# A helical minibinder against a bacterial DUF3168 protein

The starting design was a 63-residue minibinder that laid two helices across a DUF3168 domain-containing protein from bacteria. All structures and effects on binding described here were predicted by a model, and none was measured in an experiment.

Target sequence: MGTKSARQILEAAIASHLSAQTELAGVYIYTGDGADTNVLPKAIVLCDSARAPNDLPQGLGNYSCGTRITVFSSADDNTLAEHRARCAAVAGAMQDLTAIKAVFVTGGDALCYDVTPQSEDEGVNERSWASVFSYDILIVVNPQP

Starting design: SPEERLRRLRAYYKGMMSGLDLVEDPELKRLFAERIGAEVEYFAETARSYGVDVDDFLRWLYA

At one end of the interface, the binder's Arg5 and Arg8 formed salt bridges with the target's Asp55, while its Leu9, Tyr12, Tyr42 and Phe43 gathered around the target's Leu56. Further along, the first helix crossed the target's Tyr113 and reached a target helix bearing Lys101 and Val105. The binder's second helix lay against the target's Leu60, Leu111 and the stretch from Val140 to Pro143.

## The first helix, from the target's Asp55 to Lys101

The first variant combined L20E and L22R, and it scored below the starting design. Near the end of the binder's first helix, Leu22 had rested on the target's Lys101 and Leu20 had grazed the target's Leu111. The variant could not be placed reliably on the target. Arginine may have been repelled by the lysine, or glutamate may have been unwelcome beside a nonpolar side chain.

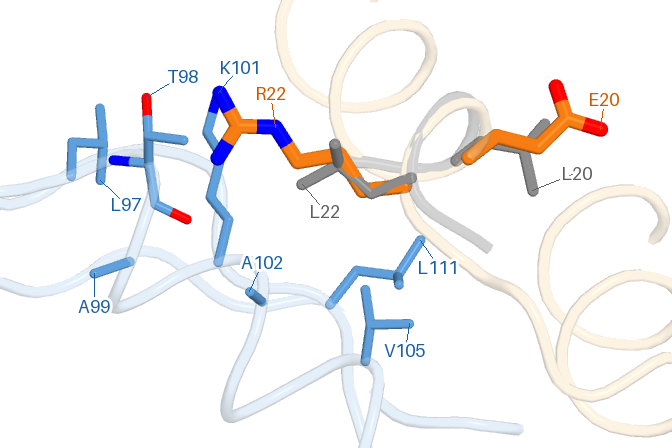
L22R and L20E laid onto the earlier design's pose, with old side chains in gray, new ones in orange and target residues, including Lys101, Val105 and Leu111, in blue. Each close-up shows one of several predicted models, with close polar atoms joined by dashes; the text counts only contacts that most of the models share.

With R8Q and L22K, computed binding went down. Glutamine lacked the charge that had paired the binder's Arg8 with the target's Asp55, and lysine put a positive charge where leucine had met the target's Lys101. Either could have hurt, but no dependable pose emerged to show which.

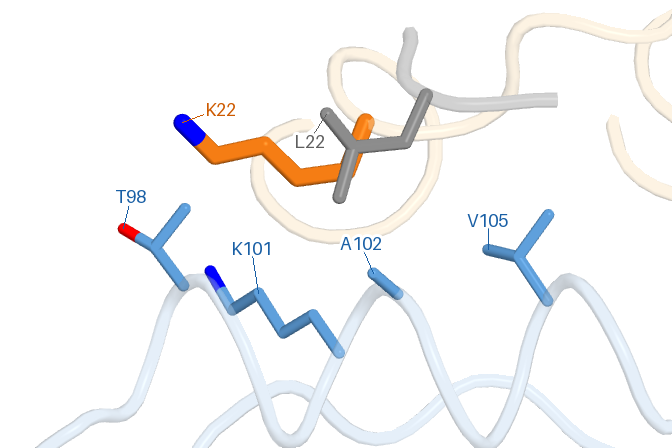
L22K beside the target's Thr98, Lys101, Ala102 and Val105.

The predicted effect of R8H with M16R was negative. The binder's Met16 had lain on the target's Tyr113 and Val140, a largely nonpolar strand surface where burying arginine would probably be costly. Histidine, mostly uncharged at neutral pH, was also an unlikely substitute in the salt bridge at position 8. The variant's position on the target was uncertain.

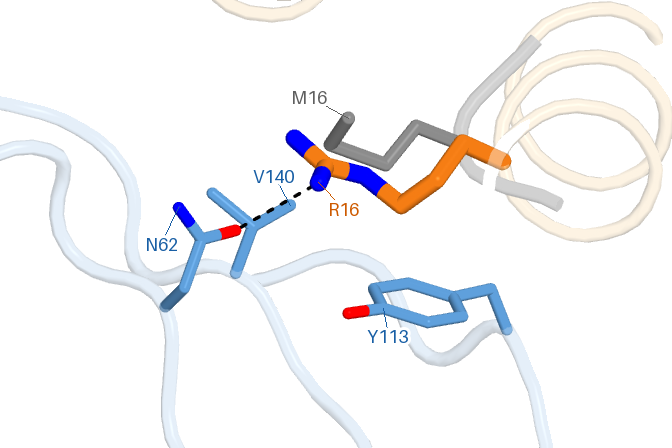
M16R near the target's Asn62, Tyr113 and Val140.

A variant carrying Y12H in the first helix and L28E and R35L in the second scored below the start. The binder's Tyr12 had sat among the target's Pro53, Leu56, Tyr113 and Leu138, and its Leu28 had touched the target's Gly108. Its Arg35 had donated a hydrogen bond to the backbone of the target's Leu60, which a leucine side chain cannot do. With no credible complex to inspect, the loss could not be assigned to one mutation.

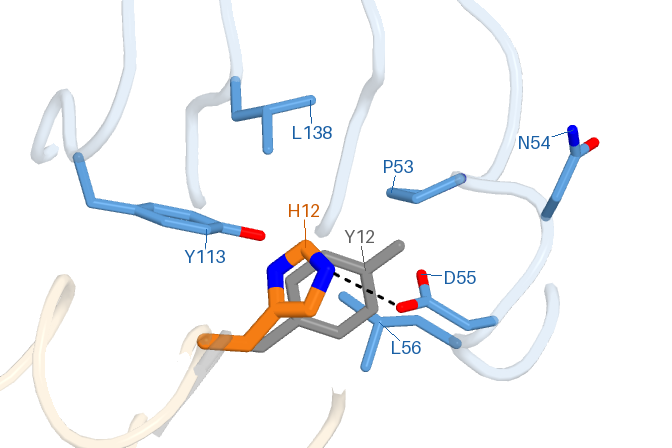
Y12H among the target's Pro53, Leu56, Tyr113 and Leu138.

R5T together with S18D sent computed binding down. Threonine removed the charge with which the binder's Arg5 had engaged the target's Asp55, and aspartate replaced a serine that had hydrogen-bonded to the target's Lys101. An aspartate might have paired with that lysine, but the model settled on no clear arrangement. The starting design remained the best design so far.

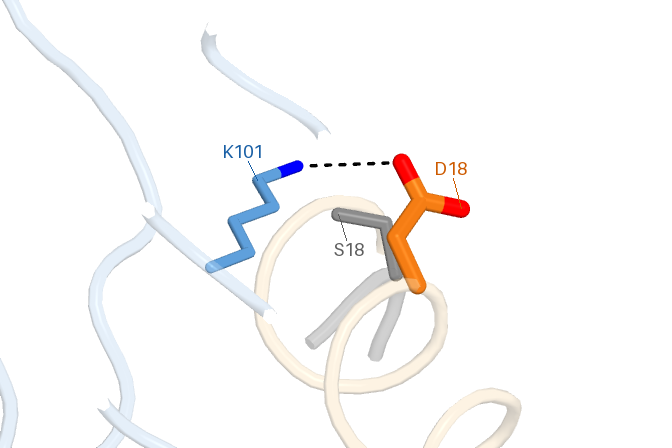
S18D next to the target's Lys101.

## The patch around the target's Lys101, Val105 and Leu111

G19A, L22Y and E39N came together, and the variant scored far above the starting design. The binder's Gly19 had only brushed the target's Val105 and Leu111, whereas alanine settled against Lys101 and Leu111. The binder's Tyr22 kept leucine's contact with the target's Lys101 and extended it to Thr98 and Val105. In the second helix, Asn39 retained glutamate's contacts with the target's Leu60 and Asn62 and added a hydrogen bond to the Leu60 backbone.

Alanine plausibly filled a small gap and steadied the helix, while asparagine supplied a hydrogen-bond donor that glutamate lacked. Their separate contributions were not resolved, and all three mutations were carried forward.

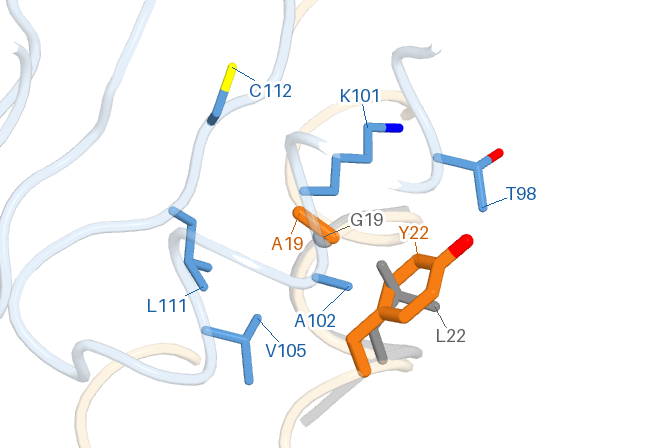
L22Y and G19A with the target's Thr98, Lys101, Val105 and Leu111.

When G15V and A19D were made in this new design, computed binding went down sharply. In the first helix, Val15 pressed on the target's Tyr113, which glycine had hardly reached. The binder's Asp19 lay against the target's Lys101, Val105 and Leu111 without forming a salt bridge, and its Ser18 lost the hydrogen bond to that lysine. Added bulk may have displaced the helix, and a carboxylate probably suited these nonpolar neighbors poorly.

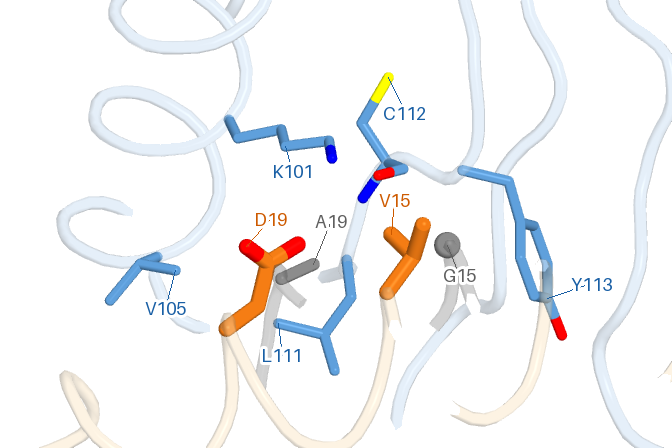
A19D and G15V with the target's Lys101, Val105, Leu111 and Tyr113.

The predicted effect of Y22L with L31R was positive. The binder's restored Leu22 met the target's Lys101, Ala102 and Val105, giving up tyrosine's reach to Thr98. In the second helix, Arg31 stayed on the target's Pro143 but lost leucine's contact with Gln144. These contacts did not readily explain the gain, though the result suggested that tyrosine had been dispensable. This variant became the best design so far.

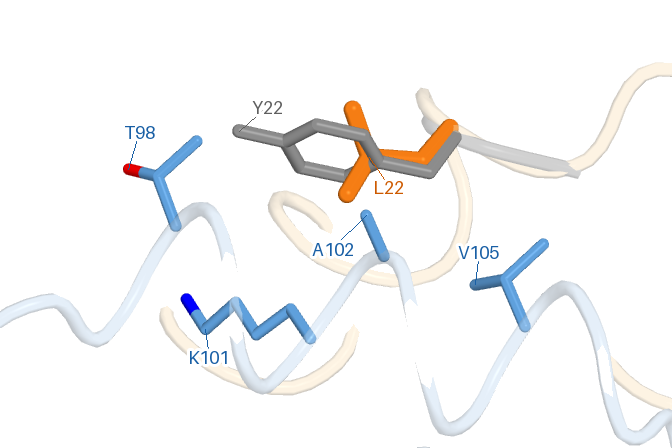
Y22L beside the target's Thr98, Lys101, Ala102 and Val105.

Pairing S18D with F32L gave a variant that scored below that design. The binder's Asp18 turned serine's hydrogen bond with the target's Lys101 into a salt bridge. In the second helix, Leu32 kept phenylalanine's contacts with the target's Leu111 and Asn142 but no longer reached Ala110. Losing the broad ring may have outweighed the ion pair, or the aspartate may itself have been a liability.

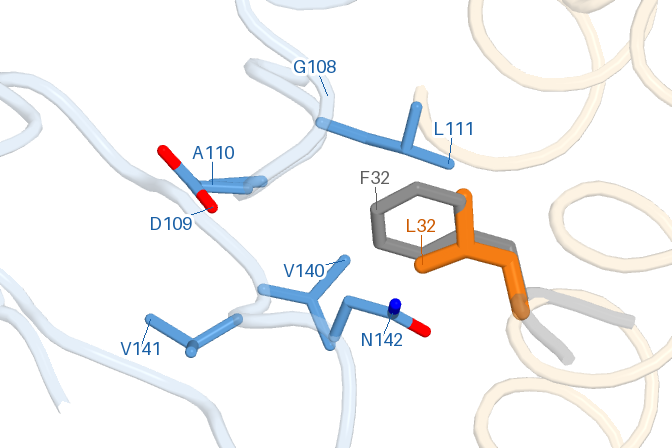
F32L near the target's Ala110, Leu111 and Asn142.

R8K, G15I and M16V, all in the first helix, had a strongly negative predicted effect. The binder's Lys8 scarcely reached the target's Asp55, so the salt bridge disappeared. Its Ile15 now bore on the target's Tyr113, which Val16 touched as methionine had, while its Ser18 and Ala19 both lost hold of the target's Lys101. As with G15V, a branched side chain in place of glycine may have propped the helix away from the surface, although neither mutation was tested alone.

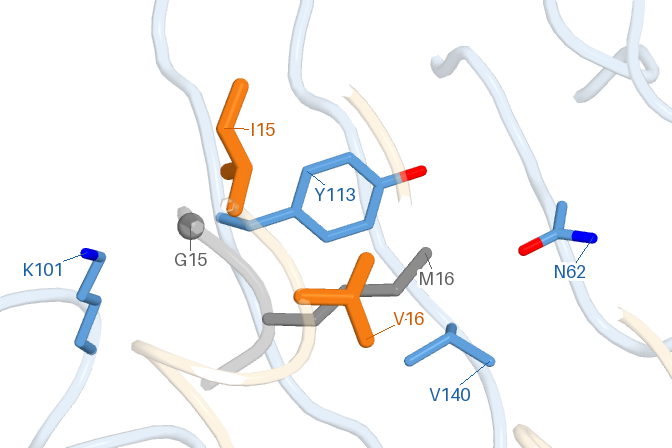
M16V and G15I with the target's Asn62, Lys101, Tyr113 and Val140.

The variant with A19I and N39E scored far below the best design so far. It yielded no trustworthy pose. Isoleucine was probably too large for the space alanine had occupied against the target's Lys101 and Leu111, and glutamate could not donate asparagine's hydrogen bond to the backbone of the target's Leu60.

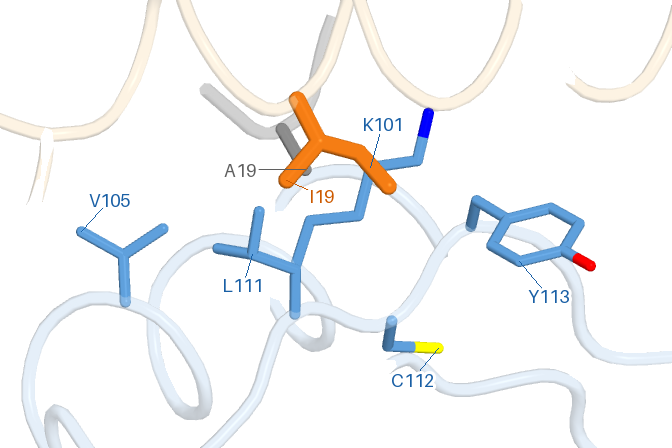
A19I among the target's Lys101, Val105, Leu111 and Tyr113.

## The second helix and the target's loops

R35Y alone brought computed binding down. The binder's Arg35 had stretched along the target's Leu60, Val140 and Pro143 and hydrogen-bonded to the backbone of Val141. Tyrosine preserved the packing and also touched the target's Gly61, but the hydrogen bond was gone. This suggested that arginine's polar tip mattered beyond the space it filled.

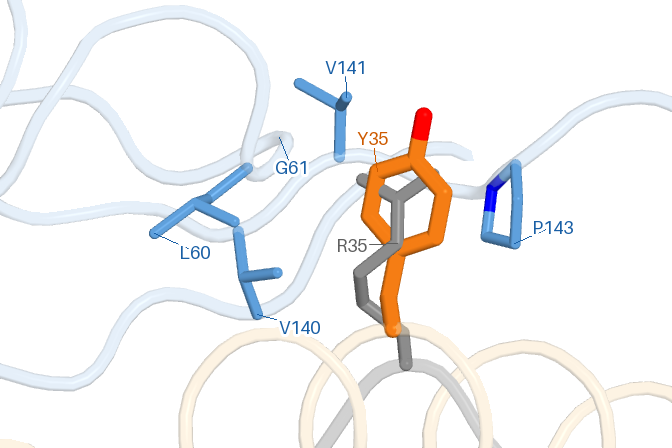
R35Y with the target's Leu60, Gly61, Val140, Val141 and Pro143.

F43M alone sent computed binding up. Methionine in the second helix rested on the target's Leu56, just as phenylalanine had. The differences appeared in the first helix, where Leu9 gained contact with the target's Asp55 and Leu56, and the binder's Tyr12 also met that aspartate. A slimmer, more flexible side chain may have let the target loop settle closer to the binder. Met43 was carried forward.

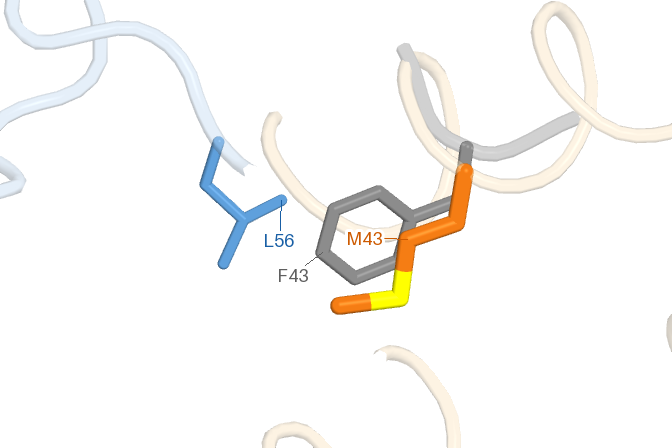
F43M beside the target's Leu56.

For A19G, R31L and M43F, each a return to the starting residue, the predicted effect was negative. The binder's Gly19 gave up alanine's packing against the target's Lys101 and Leu111. Its Leu31 sat on the target's Pro143, which arginine by then only skirted. Phenylalanine still met the target's Leu56, but the binder's Leu9 lost contact with the target's Asp55. The result fitted the earlier benefit of methionine without showing how much the other reversions mattered.

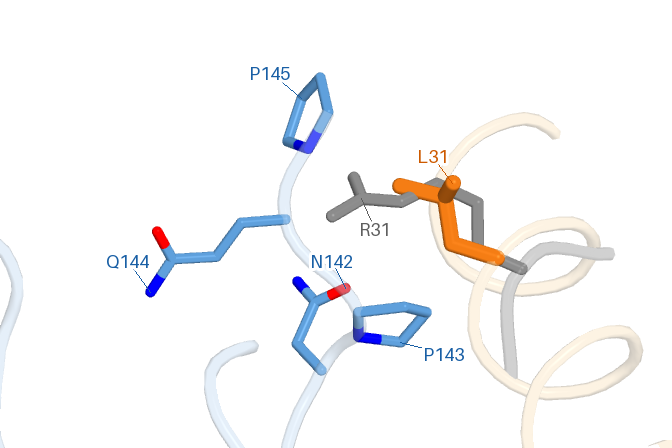
R31L alongside the target's Asn142, Pro143, Gln144 and Pro145.

A variant with L9V, V23A and Y42W scored below the best design so far. The shorter Val9 in the first helix nearly lost touch with the target's Asp55 and Leu56, as did Ala23 in the binder's connecting loop with the target's Val105. In the second helix, Trp42 kept tyrosine's contacts with the target's Leu56, Pro57 and Leu60 and added Asp55. If the larger ring helped at all, it apparently did not offset the trimmed side chains.

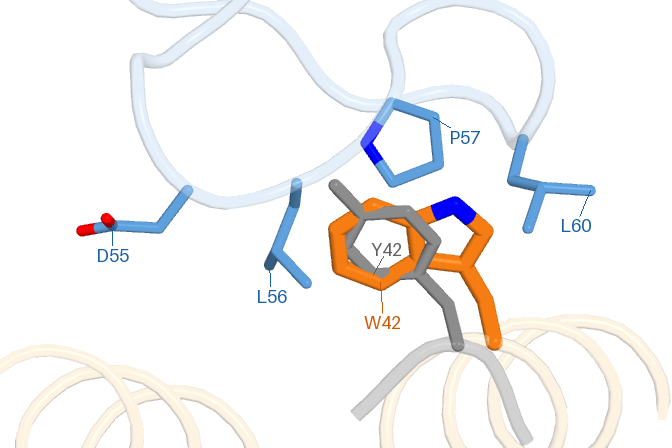
Y42W with the target's Asp55, Leu56, Pro57 and Leu60.

With L22Y and F32L, computed binding went down. The binder's Tyr22 touched the same target residues as leucine had, namely Lys101, Ala102 and Val105, while its Leu32 again fell short of the target's Ala110. Both variants containing F32L had thus lost ground, which pointed toward a preference for the aromatic ring, though each carried another mutation.

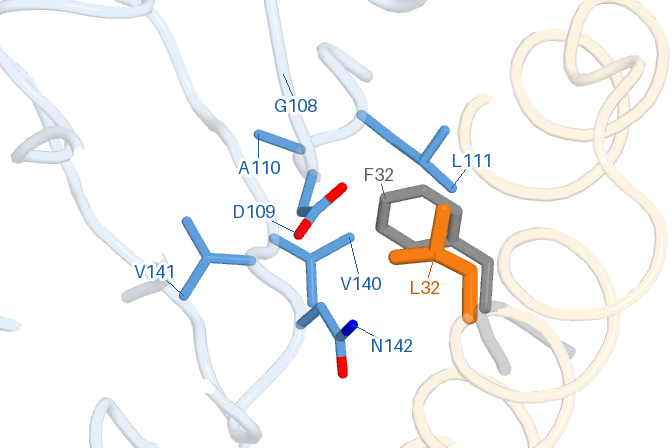
F32L against the target's Asp109, Ala110, Leu111 and Asn142.

## The two ends of the first helix

The predicted effect of R5Q was about neutral. The binder's Arg5 had engaged the target's Asp55 through a salt bridge, packing and a hydrogen bond to its backbone, whereas glutamine offered only hydrogen bonding. The charge at position 5 seemed dispensable, perhaps because the binder's Arg8 already paired with the same aspartate. The mutation was not carried forward.

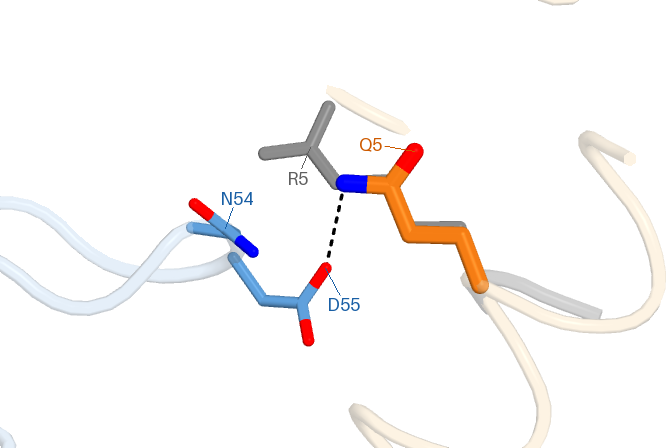
R5Q next to the target's Asn54 and Asp55.

With A19I on its own, the variant scored far below the best design so far. Alanine had fitted against the target's Lys101 and Leu111, but with isoleucine the binder could no longer be positioned with confidence. This mutation was therefore enough for a large predicted loss without N39E, most likely because the site had little room beyond a methyl group.

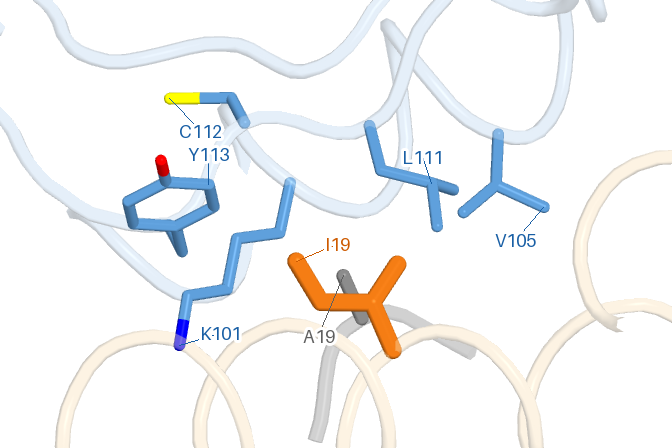
A19I with the target's Lys101, Val105, Leu111, Cys112 and Tyr113.

## The interface as a whole

The best design overall was the variant that introduced F43M. It differed from the start by G19A, L31R, E39N and F43M, scored far above it, and had a confidently predicted interface.

Final design: SPEERLRRLRAYYKGMMSALDLVEDPELKRRFAERIGANVEYMAETARSYGVDVDDFLRWLYA

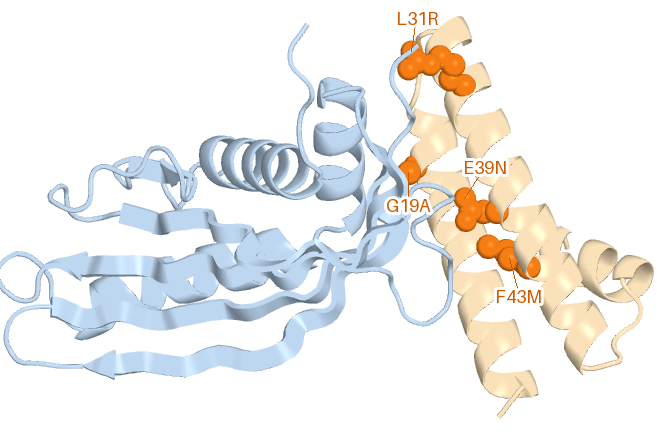
The final complex, with the target in pale blue, the binder in pale orange and the side chains that differ from the start as orange spheres.

The predictions favored a first helix with small residues where it passed the target's Lys101, Leu111 and Tyr113: glycine at binder position 15 and alanine at 19. Isoleucine at 19 was the clearest thing to avoid, and variants with aspartate there or a branched residue at 15 also fared badly. Around this close approach, the favored binder kept Ser18 for hydrogen bonding and Met16, Leu20, Leu22, Val23 and Phe32 for nonpolar packing. Charges at 16, 20 or 22 and smaller side chains at 23 or 32 appeared only in losing variants, although always alongside other mutations.

At the target's Asp55 and Leu56, the predictions favored flexible methionine over phenylalanine at binder position 43, in a cluster with the binder's Leu9, Tyr12 and Tyr42. Every variant that replaced the binder's Arg8 lost ground, whereas position 5 tolerated neutral glutamine. Along the second helix, they favored side chains able to donate hydrogen bonds to the target's backbone at Val141 and Leu60: arginine rather than tyrosine at position 35 and, on less direct evidence, asparagine rather than glutamate at 39.